The target is a DUF3297 family protein from Burkholderiales.

Target sequence: MSDTTRPPLPDHLSVDPRSPHFHREVCEHAIGIRFNGKERQDVEEYCVSEGWIKVPAGRTLDRKGRPLLIKLKGAVEAYYA

Starting nanobody, numbered sequentially like the target: QVQLQESGGGLVQAGGSLRLSCAASGSDLFFYSMGWYRQAPGKQRELVAVIRGFSRKYADSVKGRFTISRDNAKNTVYLQMDSLRPEDTAVYYCNAGEYYGTDNSYWGQGTQVTVSS

Folding the sequences together gives this model.
Amino acid sequence: MSDTTRPPLPDHLSVDPRSPHFHREVCEHAIGIRFNGKERQDVEEYCVSEGWIKVPAGRTLDRKGRPLLIKLKGAVEAYYA
Amino acid sequence: QVQLQESGGGLVQAGGSLRLSCAASGSDLFFYSMGWYRQAPGKQRELVAVIRGFSRKYADSVKGRFTISRDNAKNTVYLQMDSLRPEDTAVYYCNAGEYYGTDNSYWGQGTQVTVSS
């Protein structure tokens, strides 16, 4: 266990402050996401144990102006950068 | 409602580095999609980098050379620009977009970056 001021990375994390999986103290740090072995940018939510990430689907927005997210299933690795 | 103040632009030789700053006031920038855009003379303004929570996204032309970051205590977003090239010459603008879309966004006044060969 590292001796840091950074909390352990949760299994499930979202950038959306309205999500129950939002944790500001984690989200304020740079977090790298590797998806199926490749670095992935623009990840807005991940779950390691369930094996998925959510990313924006281009520039499409929903009716409330939020980015439309798509779920991609695969191997997920999260780490502090 | 958000005021943005950019700084850090200047003249630099190719291969050099600059760090741009965008200090926000009026609201917590964490709840915004914060971005850097640039516009060269005669060209359209283009996205350079965006940061939202732990998420970062870069234009292909700057990947590996530029890094967007945030200091929440200072309510400030940064763009670290390394390995600068003459084609990076532009006015760089900070943008704060609403977390939920396109209705309101706020722009800084821009800071000039000039990269000489």

All structures and binding effects described here are computer predictions, not laboratory measurements.

## Round 1: Arg52His/Phe54His

In the binder's CDR2, Arg52 forms a salt bridge with target Glu44, while Phe54 nestles among target Leu13, Val15, Cys27, Ile31, Val43 and Tyr46. Predicted affinity decreases sharply, and no reliable complex emerges. Polar, mostly uncharged histidine may suit neither the salt bridge nor the greasy pocket.

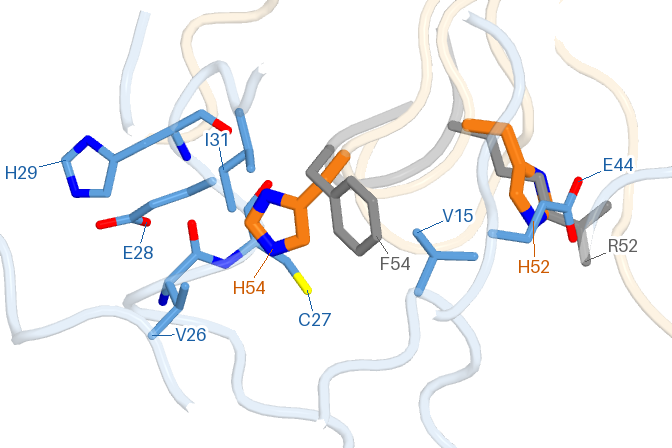
Arg52His/Phe54His overlaid on the earlier pose near target Val15, Ile31 and Glu44, with old side chains gray, new ones orange and target residues blue. In every panel, a dashed line is a polar contact in that particular model; some don't hold up in repeat predictions, and the text doesn't count them.

## Round 2: Phe30Leu/Ser55Thr

Phe30, in CDR1, covers target Phe22, Arg24, Cys27 and Glu28; Ser55 hydrogen-bonds to the target's Val43 backbone. The pair is predicted to be deleterious. Leu30 retains only target Arg24 and Thr55 loses the hydrogen bond, so either could be responsible.

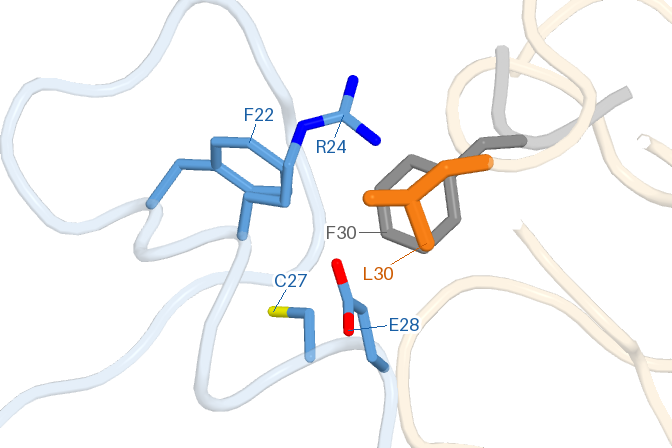
Phe30Leu beside target Phe22, Arg24, Cys27 and Glu28.

## Round 3: Arg52Gly

This edit removes the side chain that pairs with target Glu44. The variant is expected to be a weaker binder. It docks differently, with Gly52 merely grazing target Gln41, suggesting that the salt bridge helps orient this design.

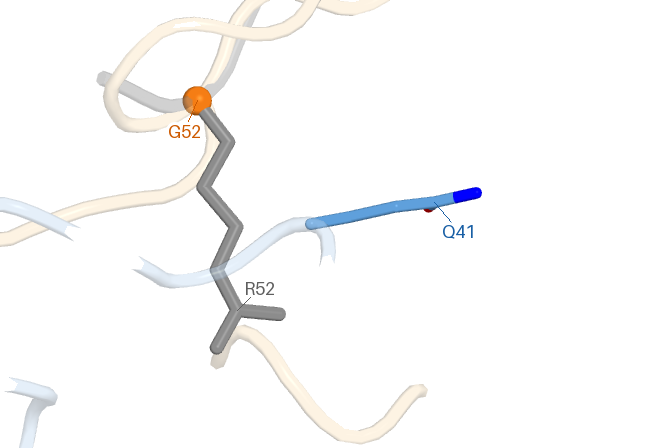
Arg52Gly near target Gln41, with the old binder overlaid on the new pose.

## Round 4: Phe30Tyr/Phe54Leu

Phe30, against target Phe22 and Arg24, gains a hydroxyl, while Phe54 loses its ring in the hydrophobic pocket. Predicted affinity decreases, and the docking becomes uncertain. Leucine may fill the pocket poorly, though the tyrosine could also contribute.

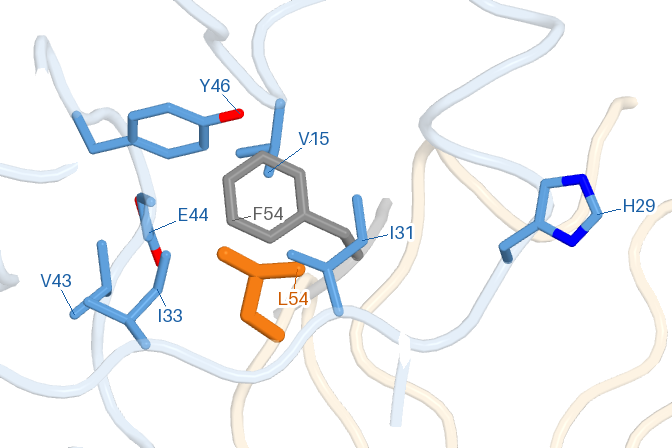
Phe54Leu among target Val15, Ile31, Val43 and Tyr46.

## Round 5: Gly53Phe/Tyr100Asn

Gly53 lightly brushes target Val15 and Cys27, and Tyr100, in CDR3, leans on target Arg66. The variant is predicted to bind more weakly. The binder shifts: Phe53 meets target Val15 and Asp42, Asn100 meets target Arg59, and Ser55 loses its hydrogen bond. Position 53 may lack room for a ring.

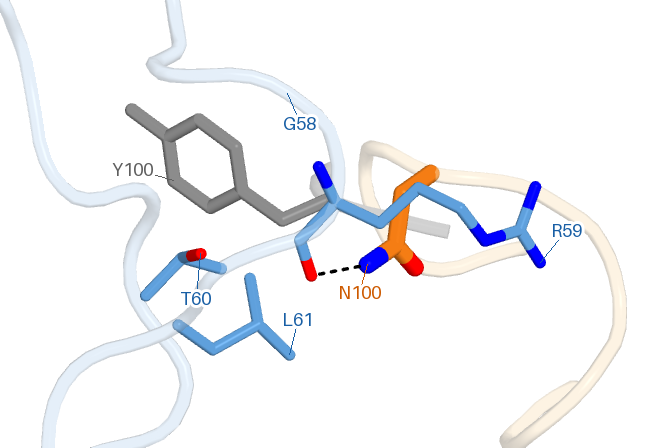
Tyr100Asn near target Arg59, with the old binder overlaid on the new pose.

## Round 6: Ser55Glu/Tyr58Leu

Ser55 hydrogen-bonds to the target's Val43 backbone, and the backbone of Tyr58 bonds to target Gln41. These edits are expected to reduce affinity greatly, leaving no dependable pose. Repulsion between Glu55 and target Asp42 and Glu44 is one plausible cause.

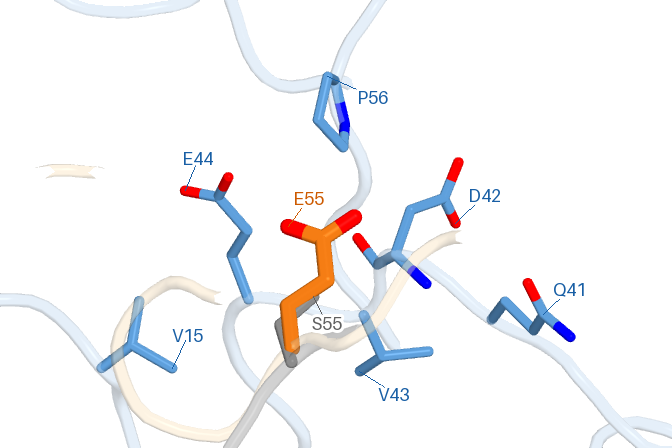
Ser55Glu overlaid on the earlier pose near target Asp42, Val43 and Glu44.

## Round 7: Arg52Glu/Tyr99Phe

Arg52 pairs with target Glu44, and Tyr99, in CDR3, rests against target Asp16. The combination is predicted to be deleterious, and its placement is unresolved. Charge reversal probably turns attraction to target Glu44 into repulsion.

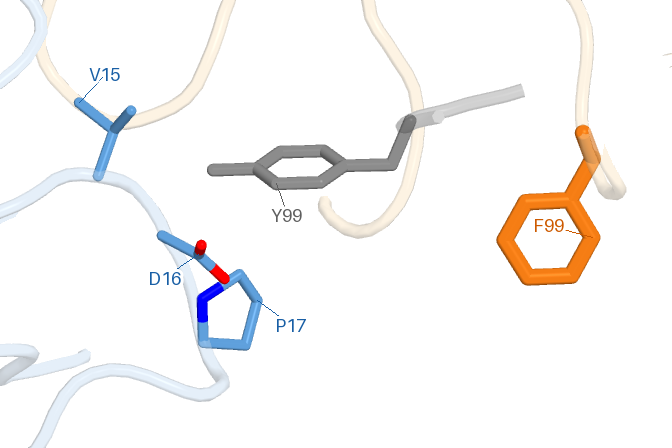
Tyr99Phe overlaid on the earlier pose near target Val15, Asp16 and Pro17.

## Round 8: Phe54Ile/Tyr99Thr

Two rings are replaced: Phe54 in the pocket and Tyr99 against target Asp16. Predicted affinity decreases, with no trustworthy complex. The shorter, branched side chains may fit these surfaces less well.

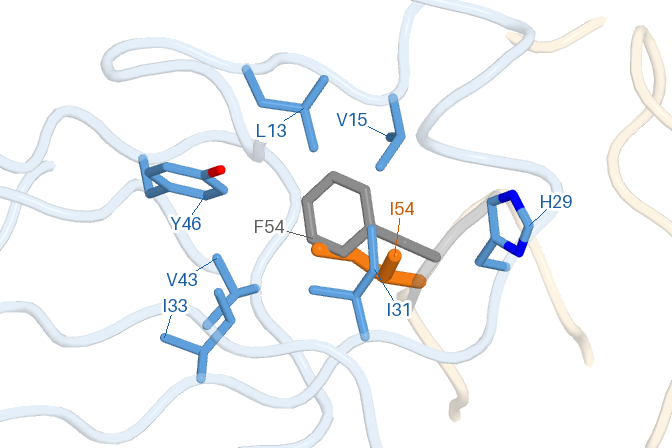
Phe54Ile among target Leu13, Val15, Ile31 and Val43.

## Round 9: Phe54Leu/Tyr100Ile

Phe54 occupies the pocket, while Tyr100 touches target Arg66. A weaker binder is expected, and its orientation is unclear. Leu54 has now fared poorly with two different partners, hinting that hydrophobicity alone does not satisfy the pocket.

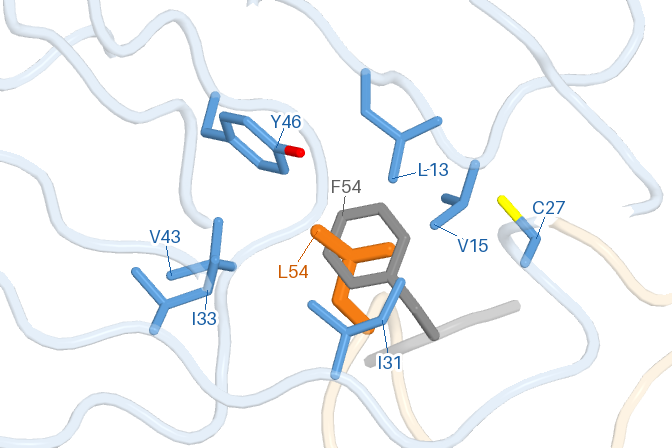
Phe54Leu among target Leu13, Cys27, Ile31 and Tyr46.

## Round 10: Phe30Val/Gly53Ala

Phe30 spans target Phe22, Arg24, Cys27 and Glu28, while Gly53 only skims target Val15 and Cys27. Predicted affinity increases, and this variant becomes the incumbent. Val30 keeps all those neighbors except Glu28, and Ala53 now presses against both of its own. Binder Phe31 gains target Phe22, and Ser55 hydrogen-bonds to target Glu44. The added methyl may fill a small gap while valine lets the loops settle, but neither effect is isolated.

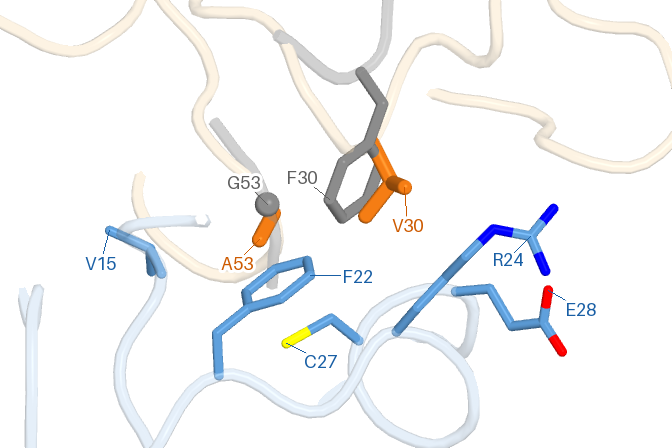
Phe30Val/Gly53Ala beside target Val15, Phe22, Arg24 and Cys27.

## Round 11: Val30Ser/Arg56Thr

Val30 touches target Phe22, Arg24 and Cys27; Arg56 lies against target Gln41, sharing a backbone hydrogen bond. The variant is predicted to bind far more weakly and cannot be placed reliably. Serine probably sacrifices useful nonpolar contact, and threonine might disturb the backbone pairing.

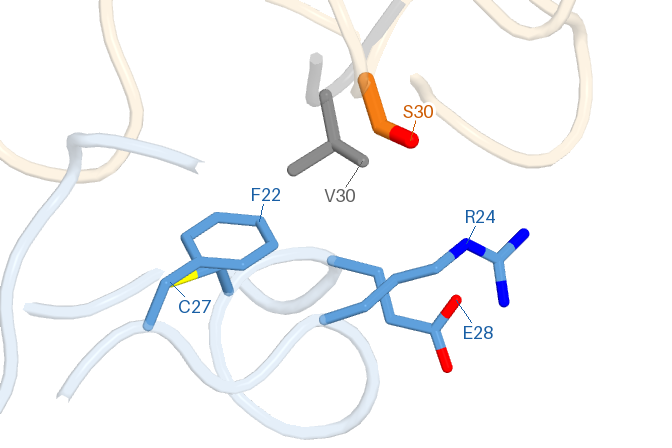
Val30Ser overlaid on the earlier pose near target Phe22, Arg24 and Cys27.

## Round 12: Arg52Tyr/Ala53Asp

Arg52 now engages target Val15, Glu44 and the Gly65 backbone, while Ala53 abuts target Val15 and Cys27. Predicted affinity decreases steeply, and no convincing pose remains. Burying aspartate against nonpolar residues is likely costly, and tyrosine cannot form the salt bridge.

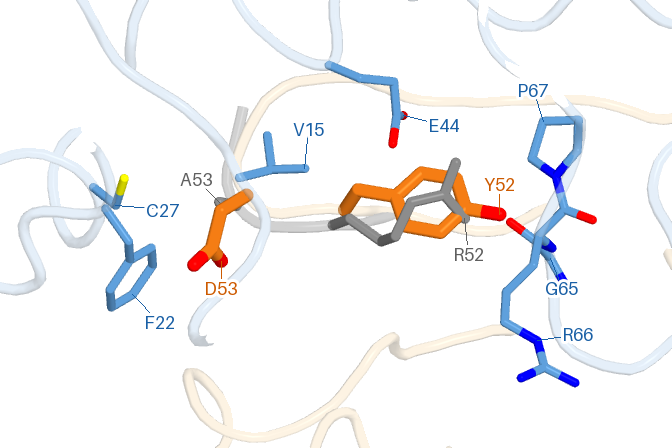
Arg52Tyr/Ala53Asp overlaid on the earlier pose near target Val15, Cys27 and Glu44.

## Round 13: Phe54Met/Gly101Asp

Phe54 sits in the pocket around target Leu13, Ile31 and Val43, while Gly101, in CDR3, grazes target Arg66. The pair is expected to enhance affinity and is carried forward. Met54 leaves target Ser14 and Cys27 but reaches Ile33, Glu45 and Tyr46. Ala53 trades its target Val15 contact for a backbone hydrogen bond with target Ile31, and Ser55 moves from target Glu44 to Asp42.

Flexible, unbranched methionine may follow the pocket in a way leucine and isoleucine cannot. Asp101 only brushes target Lys64 and Gly65, although an electrostatic contribution remains possible.

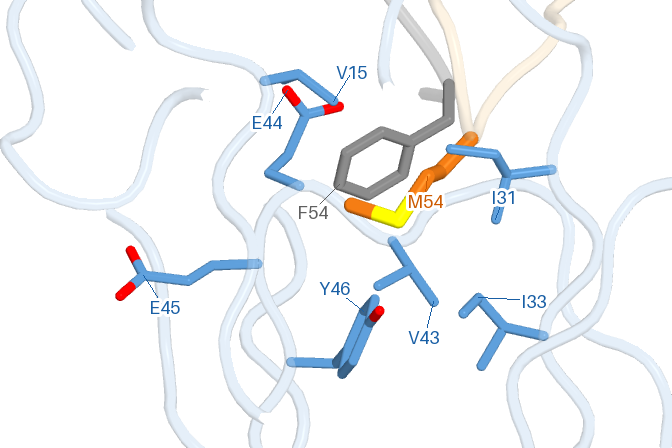
Phe54Met among target Ile31, Ile33, Val43 and Tyr46.

## Round 14: Val30Asp/Tyr99Phe

Val30 contacts target Phe22 and Cys27, and Tyr99 lies along target Val15, Asp16 and Pro17. These edits are predicted to be strongly deleterious, with the docking left in doubt. Aspartate seems poorly suited to a nonpolar patch near target Glu28.

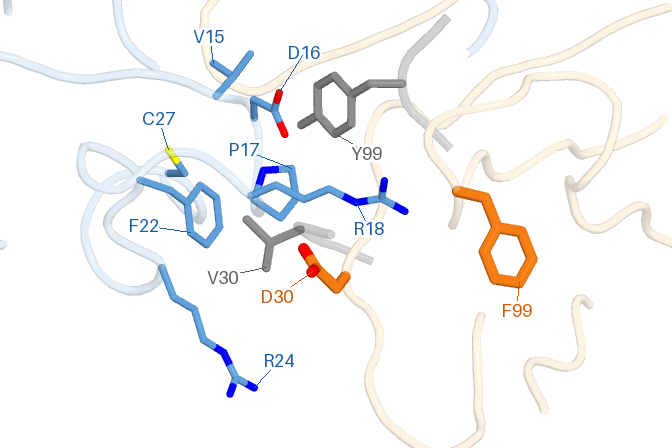
Val30Asp/Tyr99Phe overlaid on the earlier pose near target Asp16, Phe22 and Cys27.

## Round 15: Arg52Gly

In the incumbent, Arg52 still forms its salt bridge with target Glu44. The variant is predicted to bind more tightly and becomes the new incumbent. Gly52 makes no persistent contact, binder Asn72 gains a hydrogen bond to the target's Glu28 backbone, and Met54 and Tyr99 lose target Val15 and Pro17, respectively.

These contacts do not clearly explain the gain. The contrast with round 3 suggests that Ala53 and Met54 may now hold the loop without arginine's help: the same edit can have opposite effects in different backgrounds.

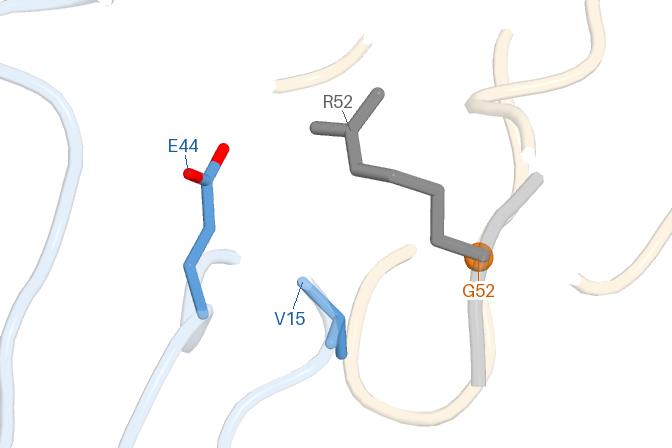
Arg52Gly near target Val15 and Glu44.

## Round 16: Asp28His/Tyr99Phe

Asp28, in CDR1, forms a salt bridge with target Arg24, while Tyr99 touches target Val15, Asp16 and Glu44. Predicted affinity decreases. His28 stays against the arginine without the charge pairing, and Phe99 exchanges target Glu44 for Pro17. Either lost polar contact could matter.

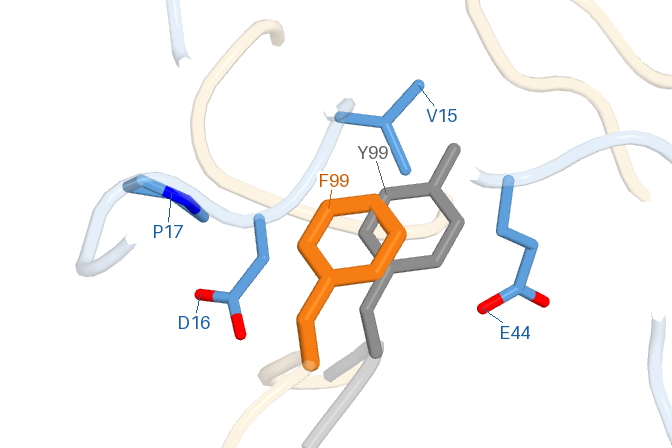
Tyr99Phe beside target Val15, Asp16, Pro17 and Glu44.

## Round 17: Ser55Ala/Tyr100Asn

Ser55 rests on target Asp42, and Tyr100 now spans target Asp16 and Arg18. The edits are expected to reduce affinity. Ala55 keeps its neighbor, but Asn100 retains only target Arg18. Losing the broad ring may be the cost, though serine's hydroxyl is also gone.

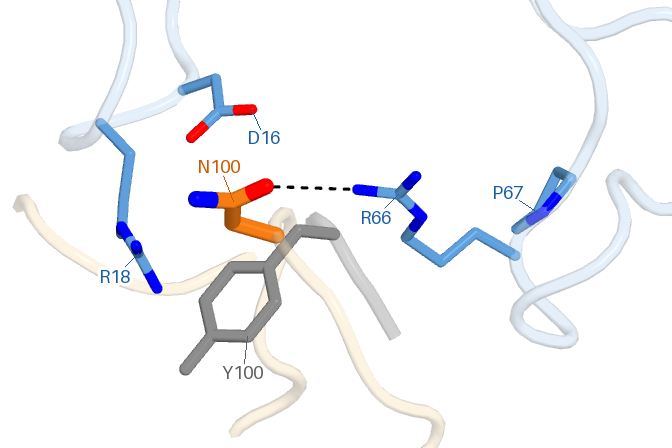
Tyr100Asn near target Asp16 and Arg18.

## Round 18: Val30Ser/Ser55Ile

Val30 sits against target Cys27 and Glu28, and Ser55 against target Asp42. A much weaker binder is expected. The pose changes, taking Ser30 to target Pro67 and Ile55 to target Ile31, Gly32, Glu39 and Gln41. Lost nonpolar contact at 30 and added bulk at 55 may together dislodge the loops.

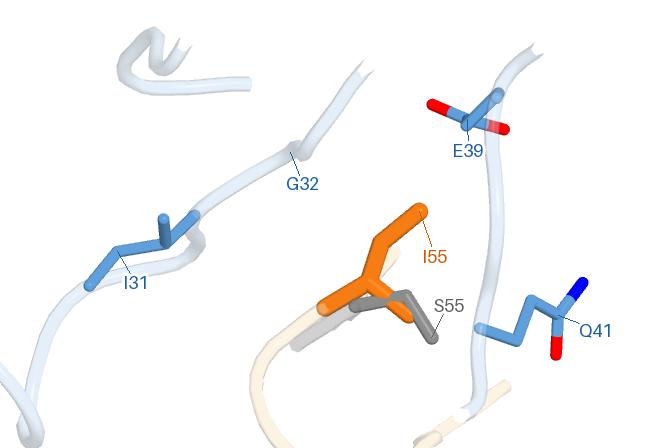
Ser55Ile near target Ile31, Glu39 and Gln41, with the old binder overlaid on the new pose.

## Round 19: Val30Ile/Ser55Arg

Both side chains grow: Val30 beside target Cys27 and Glu28, and Ser55 beside target Asp42. The variant is predicted to bind more weakly. Ile30 swaps target Cys27 for Arg24, and Arg55 forms a salt bridge with target Glu44. The new charge pair apparently fails to compensate for a poorer fit.

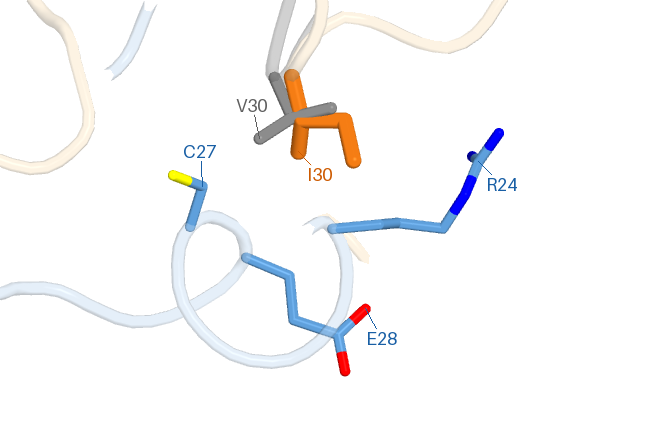
Val30Ile beside target Arg24, Cys27 and Glu28.

## What the predictions favor

The best design comes from round 15 and carries Phe30Val/Arg52Gly/Gly53Ala/Phe54Met/Gly101Asp. It has a confidently modelled interface and is predicted to bind far more tightly than the starting nanobody.

Final sequence: QVQLQESGGGLVQAGGSLRLSCAASGSDLVFYSMGWYRQAPGKQRELVAVIGAMSRKYADSVKGRFTISRDNAKNTVYLQMDSLRPEDTAVYYCNAGEYYDTDNSYWGQGTQVTVSS

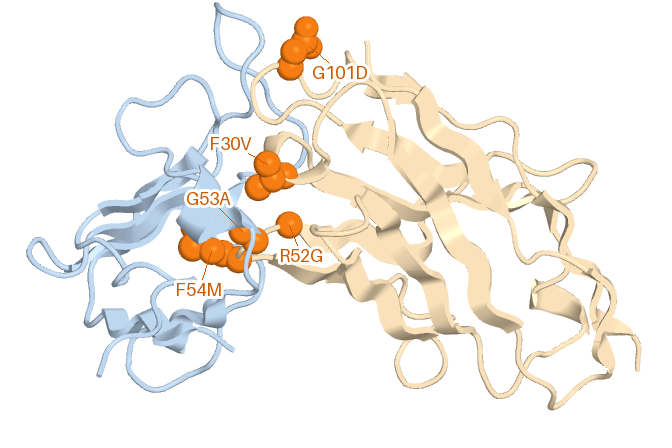
The final complex, with the target pale blue, the binder pale orange and side chains that differ from the start as orange spheres.

The predictions favor a flexible hydrophobic side chain, methionine, at binder position 54, filling the pocket of target Leu13, Ile31, Ile33, Val43 and Tyr46. Small residues flank it: alanine at 53 against target Cys27, and serine at 55 against target Asp42. Backbone hydrogen bonds join binder positions 53 and 56 to target Ile31 and Gln41. Glycine at 52 is favored only once the other edits are present.

Around this core, the binder is best served by an acid at 28 facing target Arg24, compact nonpolar valine at 30, and tyrosines at 99 and 100 along target Val15 to Arg18. Binder Phe31 and framework residues Arg70 and Asn72 add contacts but remain untested.

Most of these preferences are inferred from paired edits. With that caution, the predictions argue against polar residues at 30, bulk or negative charge at 53 and 55, histidine or branched side chains at 54, and an acid at 52 facing target Glu44.